# Editing a nanobody against peptidyl-tRNA hydrolase

Target, bacterial peptidyl-tRNA hydrolase: MQSKFPSFNDIDIIIALGNPGSEYAHTYHNAGALFVRFLRESSFATPPAIESLGVFMNVSGPAVKKILKKDGVKPERMLLVHDDVDIPVGEYKLSFGSGAAGHHGVESTIETLGTKDFWRLRIGIAKTIETHEGTFIKLKADTYVLKHISQADNTLLQGAFEKAAEQLNA

Starting nanobody, numbered sequentially rather than by an antibody scheme: EVQLVESGGRLVRTGGSLRLSCAASGSISSGYDIGWFRQAPGKEREVVALIDVGDGSTWHADFVKGRFTISRDNAKNTVYLQMNSLKPEDTAVYYCAAIIDSSGKAYWGQGTQVTVSS

All structures and outcomes here were predicted by computation, and none was measured experimentally.

## Trial 1

G31I+L50Q changed binder G31 in CDR1, which had no stable contact, and L50 in CDR2, which grazed target T143. The variant ranked lower, leaving the starting design as the incumbent. It could not be placed reliably on the target, so the cause remained unclear.

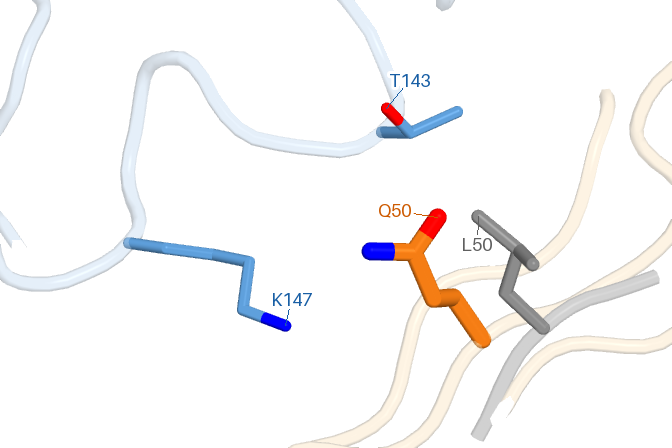
L50Q near target T143 and K147, with the old side chain gray, the new one orange and target residues blue. Only one of the repeated predictions is pictured each time, with dashes for its possible hydrogen bonds; the text goes by what most predictions agree on, which may be fewer bonds.

## Trial 2

D33Q+L50Q+S57T replaced D33, salt-bridged to target K147, along with L50 and the noncontacting S57. Computed binding went up, and this became the incumbent.

Both glutamines packed against target L139 and hydrogen-bonded to T143. Q50 also lay against target K140 and bonded to its backbone, while T57 made only glancing contacts. Binder D55 gained a salt bridge to target K147, though binder S102 lost its bond to D153. The glutamine amides probably suited the threonine hydroxyl and nearby backbone.

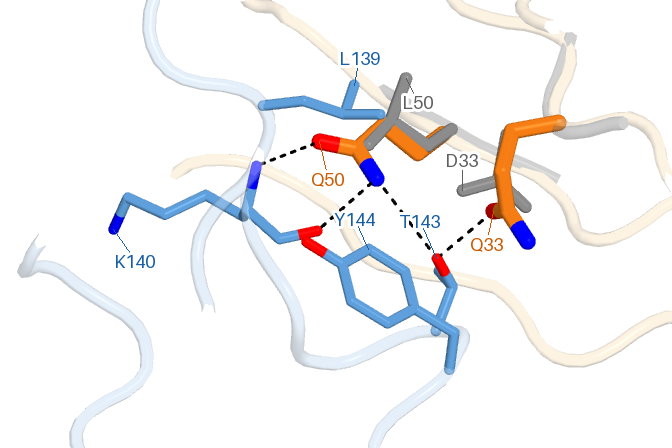
L50Q and D33Q with target L139, K140, T143 and Y144.

## Trial 3

Q50I+W59E altered two CDR2 residues: Q50, bonded to target K140 and T143, and W59, which rested against target K140 and D142. The pair was predicted to be severely damaging. No dependable pose emerged, but losing both an amide and a broad aromatic surface was a plausible cause.

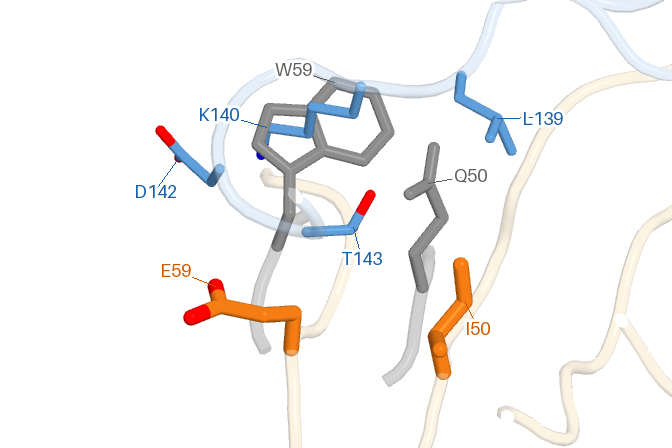
W59E and Q50I with target L139, K140, D142 and T143.

## Trial 4

Q50Y+G104F+A106F put aromatic rings at the hydrogen-bonding Q50 and in CDR3, where G104 brushed target I129 and A106 packed against it. Computed binding fell sharply. The variant's placement was uncertain, so crowding by the larger side chains was only a possible explanation.

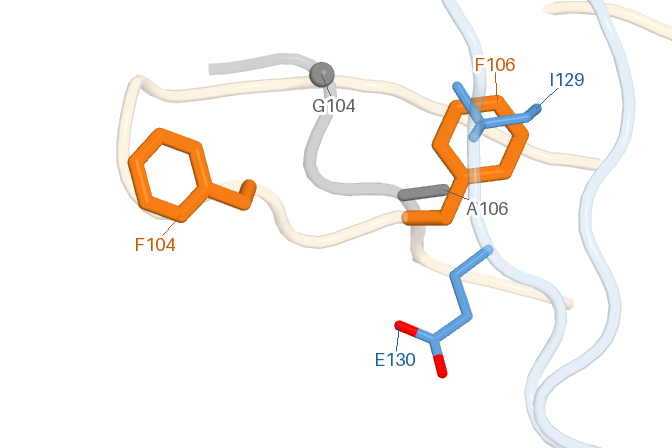
G104F and A106F with target I129 and E130.

## Trial 5

Q33L+Q50Y+D55Y replaced both glutamines bonded to target T143 and an aspartate paired with target K147. The edits were predicted to destabilize the complex greatly. There was no trustworthy pose to inspect, although removing several polar partners at once may have been responsible.

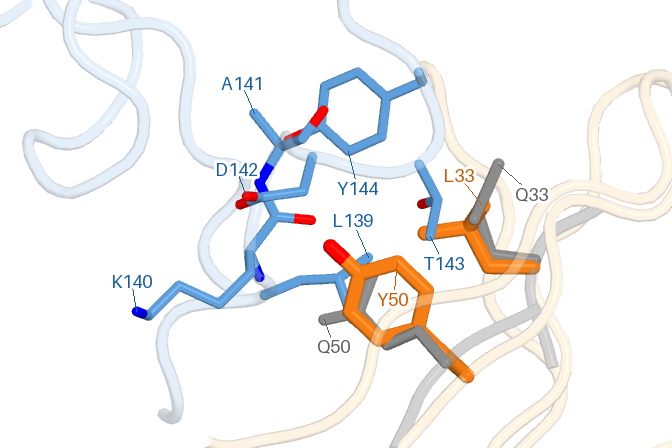
Q50Y and Q33L with target residues L139 through Y144.

## Trial 6

Q50L+S102L+G104M exchanged the Q50 amide and enlarged two CDR3 residues: S102, which skimmed target S150 and A152, and G104, beside target I129. This design ranked lower.

L102 packed against target K127, Y144 and K147, and M104 against target T128 and F136. L50 merely packed on target T143, and the binder's Q33 hydrogen bond and D55 salt bridge disappeared. The added packing apparently did not repay those polar losses.

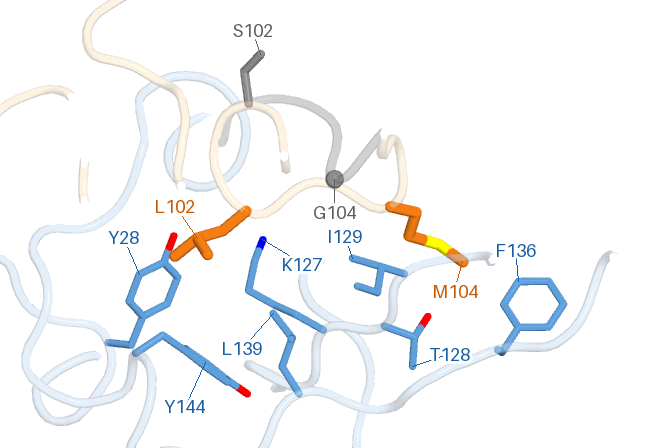
S102L and G104M with target Y28, K127, T128, I129, F136, L139 and Y144.

## Trial 7

Y32D+I100G changed one residue in CDR1 and one in CDR3, neither in steady contact with the target. The pair was predicted to be advantageous and was carried forward.

The new residues made no steady contacts either. Elsewhere, binder Q33 gained packing on target T143, binder F37 reached target L139, and binder D101 formed a backbone hydrogen bond to target S150. The benefit was probably indirect, perhaps through altered loop shape.

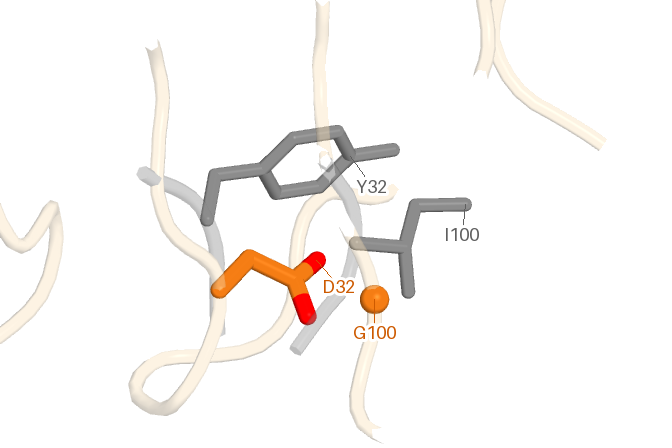
I100G and Y32D, with no target residue near enough to draw.

## Trial 8

Q33T+T58S+W59S shortened Q33, which contacted target T143 and Y144; T58, which grazed T143; and W59, which covered target K140 and D142. Computed binding went down. T33 had no stable contact and S58 still grazed T143, while S59 kept both neighbors and hydrogen-bonded to D142. That bond seemingly could not offset the missing amide and ring.

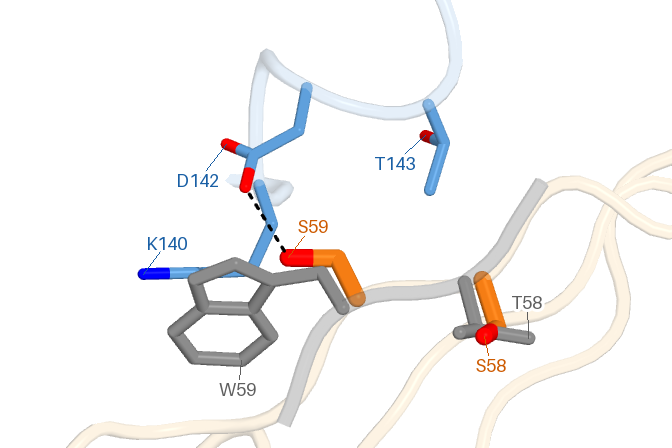
W59S and T58S with target K140, D142 and T143.

## Trial 9

W59L+D101V placed aliphatic side chains at W59, against target K140 and D142, and at D101, against target S150. The variant ranked far below the incumbent. With no reliable pose, the costs of losing the ring and the carboxylate could not be separated.

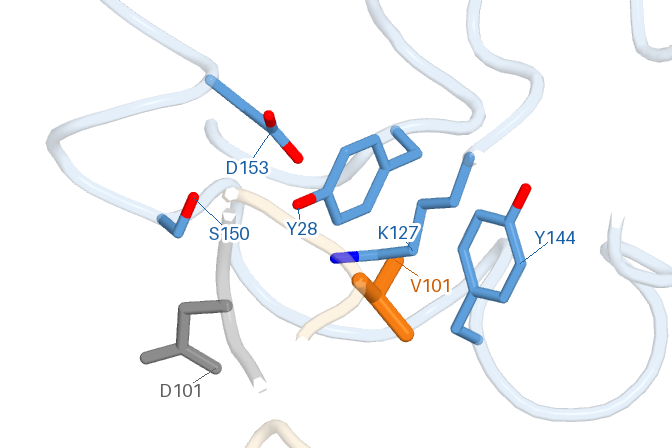
D101V with target Y28, K127, Y144, S150 and D153.

## Trial 10

I51V+T58E+D101S changed two CDR2 residues in light contact with target T143, plus D101, the partner of target S150. The combination was predicted to be highly damaging. The binding geometry was too uncertain for contacts to explain why.

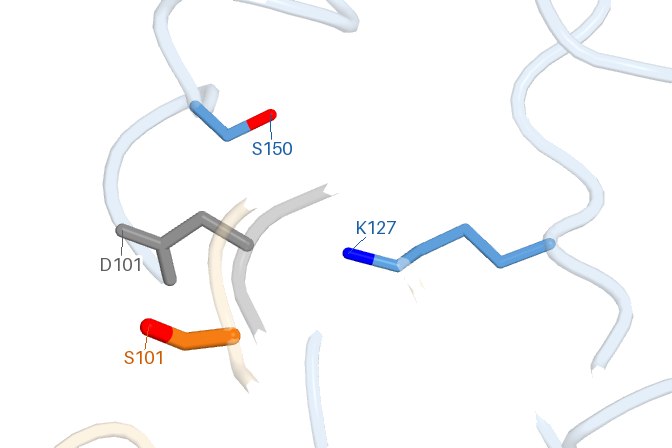
D101S with target K127 and S150.

## Trial 11

T57K+D101H+G104K edited T57, which brushed target D142 and T143, and D101 and G104, whose backbones bonded to target S150 and T128, respectively. The result ranked lower.

K57 bonded to the backbone of target D142, and H101 to target K127, H148 and S150. K104 made only faint contacts, without the T128 bond, and binder Q33 lost its packing on T143. Those losses, or added positive charge near target lysines, may have outweighed the new bonds.

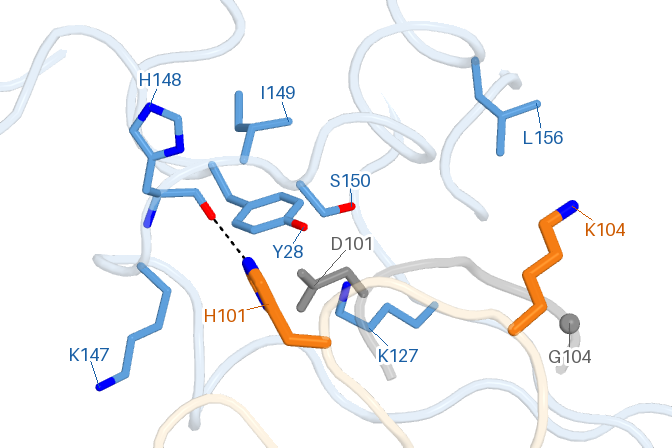
D101H and G104K with target Y28, K127, K147 through S150, and L156.

## Trial 12

D52T+D55G replaced the two CDR2 aspartates salt-bridged to target K147. Computed binding dropped steeply. T52 bonded to the backbone of target T143, and G55 had no lasting contact. A neutral hydrogen bond was probably a poor substitute for charge pairing with the lysine.

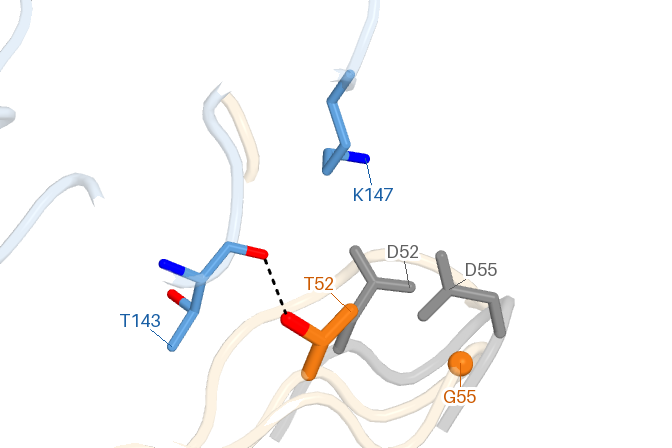
D52T and D55G with target T143 and K147.

## Trial 13

Q33D+Q50L returned both glutamines bonded to target T143 to their starting identities. The reversal was predicted to destabilize the complex strongly. D33 regained its salt bridge to target K147 as binder D55 lost its own, and L50 packed on T143 without hydrogen bonding. Since binder T57 remained, this pointed to the glutamine pair as the likely source of the gain in trial 2.

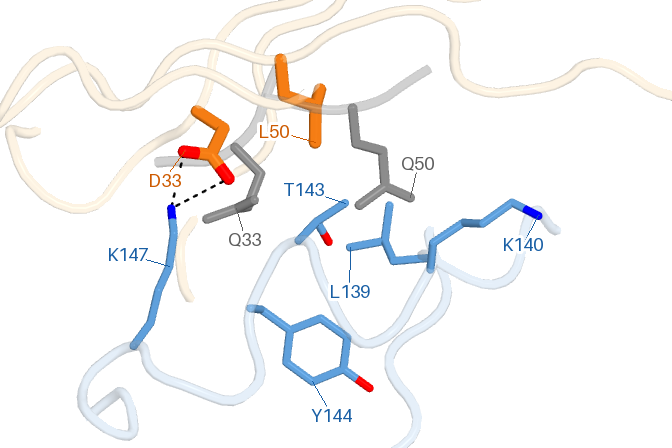
Q50L and Q33D with target L139, K140, T143, Y144 and K147.

## Trial 14

I34M+S103A+A106S changed the noncontacting I34; S103, which skimmed target V89, K127, T128 and D153; and A106, packed against target I129. The variant ranked higher and became the incumbent.

M34 made no steady contact, A103 grazed target A152, and S106 stayed against I129. Binder S102 gained side-chain and backbone hydrogen bonds to target D153, and binder D101 now bonded to target S150 through its side chain. This resettling of CDR3 may have outweighed the loss of binder G104's bond to target T128.

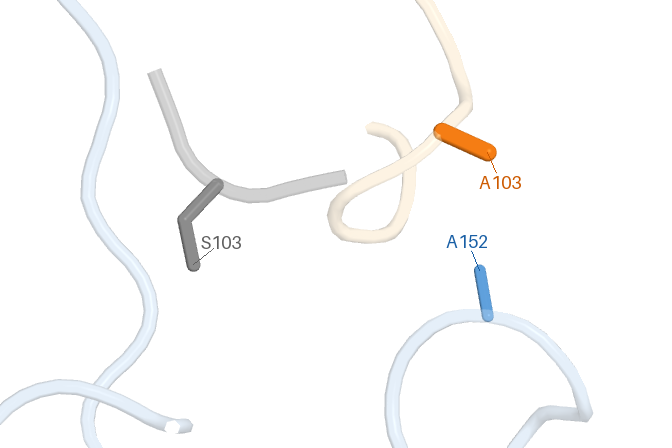
S103A with target A152.

## Trial 15

D101G+S106V altered D101, bonded to target S150 but close to the like-charged target D153, and S106, against target I129. Computed binding went down markedly. V106 kept that packing, but G101 had no stable contact and binder S102 lost both bonds to D153. The aspartate had perhaps helped position the loop despite the nearby charge.

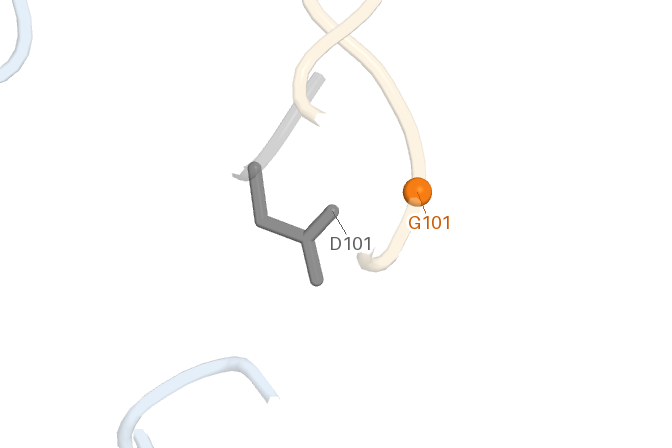
D101G, with no target residue near enough to draw.

## Trial 16

D52Q+T58N+S102W replaced D52, paired with target K147; T58, beside target T143; and S102, bonded to target A152 and D153. This design ranked much lower. Q52 still lay against K147 without a salt bridge, N58 grazed T143, and W102 found no steady partner. Losing polar anchors in two loops was the likely cause.

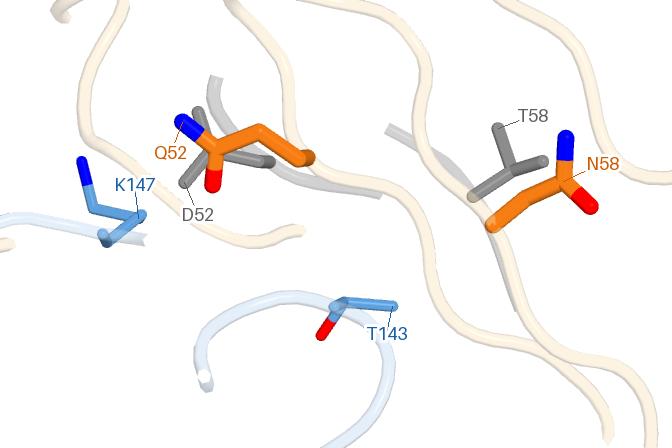
D52Q and T58N with target T143 and K147.

## Trial 17

W59E+S102K introduced charges at W59, packed against target K140 and D142, and S102, bonded to target A152 and D153. The edits were predicted to be very damaging. No credible pose resulted, suggesting that nearby opposite charges could not make up for the lost ring and hydroxyl.

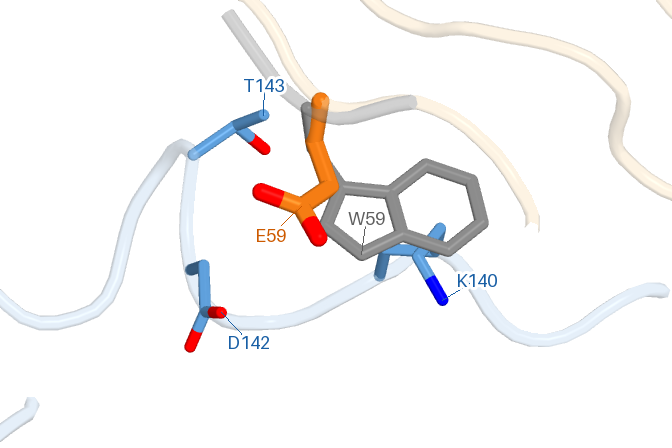
W59E with target K140, D142 and T143.

## Final design and target preferences

The best design came from trial 14 and ranked far higher than the start. It carried Y32D+D33Q+I34M+L50Q+S57T+I100G+S103A+A106S, and its interface was predicted with confidence.

Final sequence: EVQLVESGGRLVRTGGSLRLSCAASGSISSGDQMGWFRQAPGKEREVVAQIDVGDGTTWHADFVKGRFTISRDNAKNTVYLQMNSLKPEDTAVYYCAAIGDSAGKSYWGQGTQVTVSS

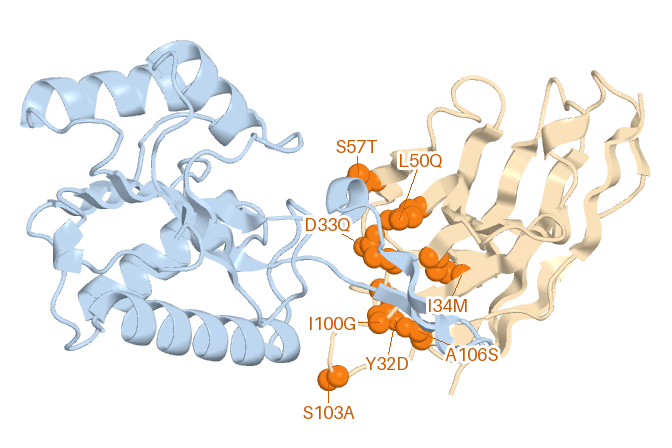
The final complex, with the target pale blue, the binder pale orange and side chains differing from the start as orange spheres.

The predictions favored glutamines at binder positions 33 and 50, packing on target L139 and hydrogen-bonding to T143, and aspartates at 52 and 55, pairing with target K147. They also favored tryptophan at 59 over target K140 and D142, and short polar residues, D101 and S102, facing target S150 and D153. Binder F37, I99 and W108 covered a hydrophobic patch around target I129 and I137, and binder R45 paired with target E133, but these four were never edited.

The predictions disfavored replacing the glutamines with hydrophobic residues, neutralizing the aspartates, removing the W59 ring, and enlarging binder positions 102 and 104, even where new contacts appeared. Every trial combined edits, so these preferences at single positions remained inferences.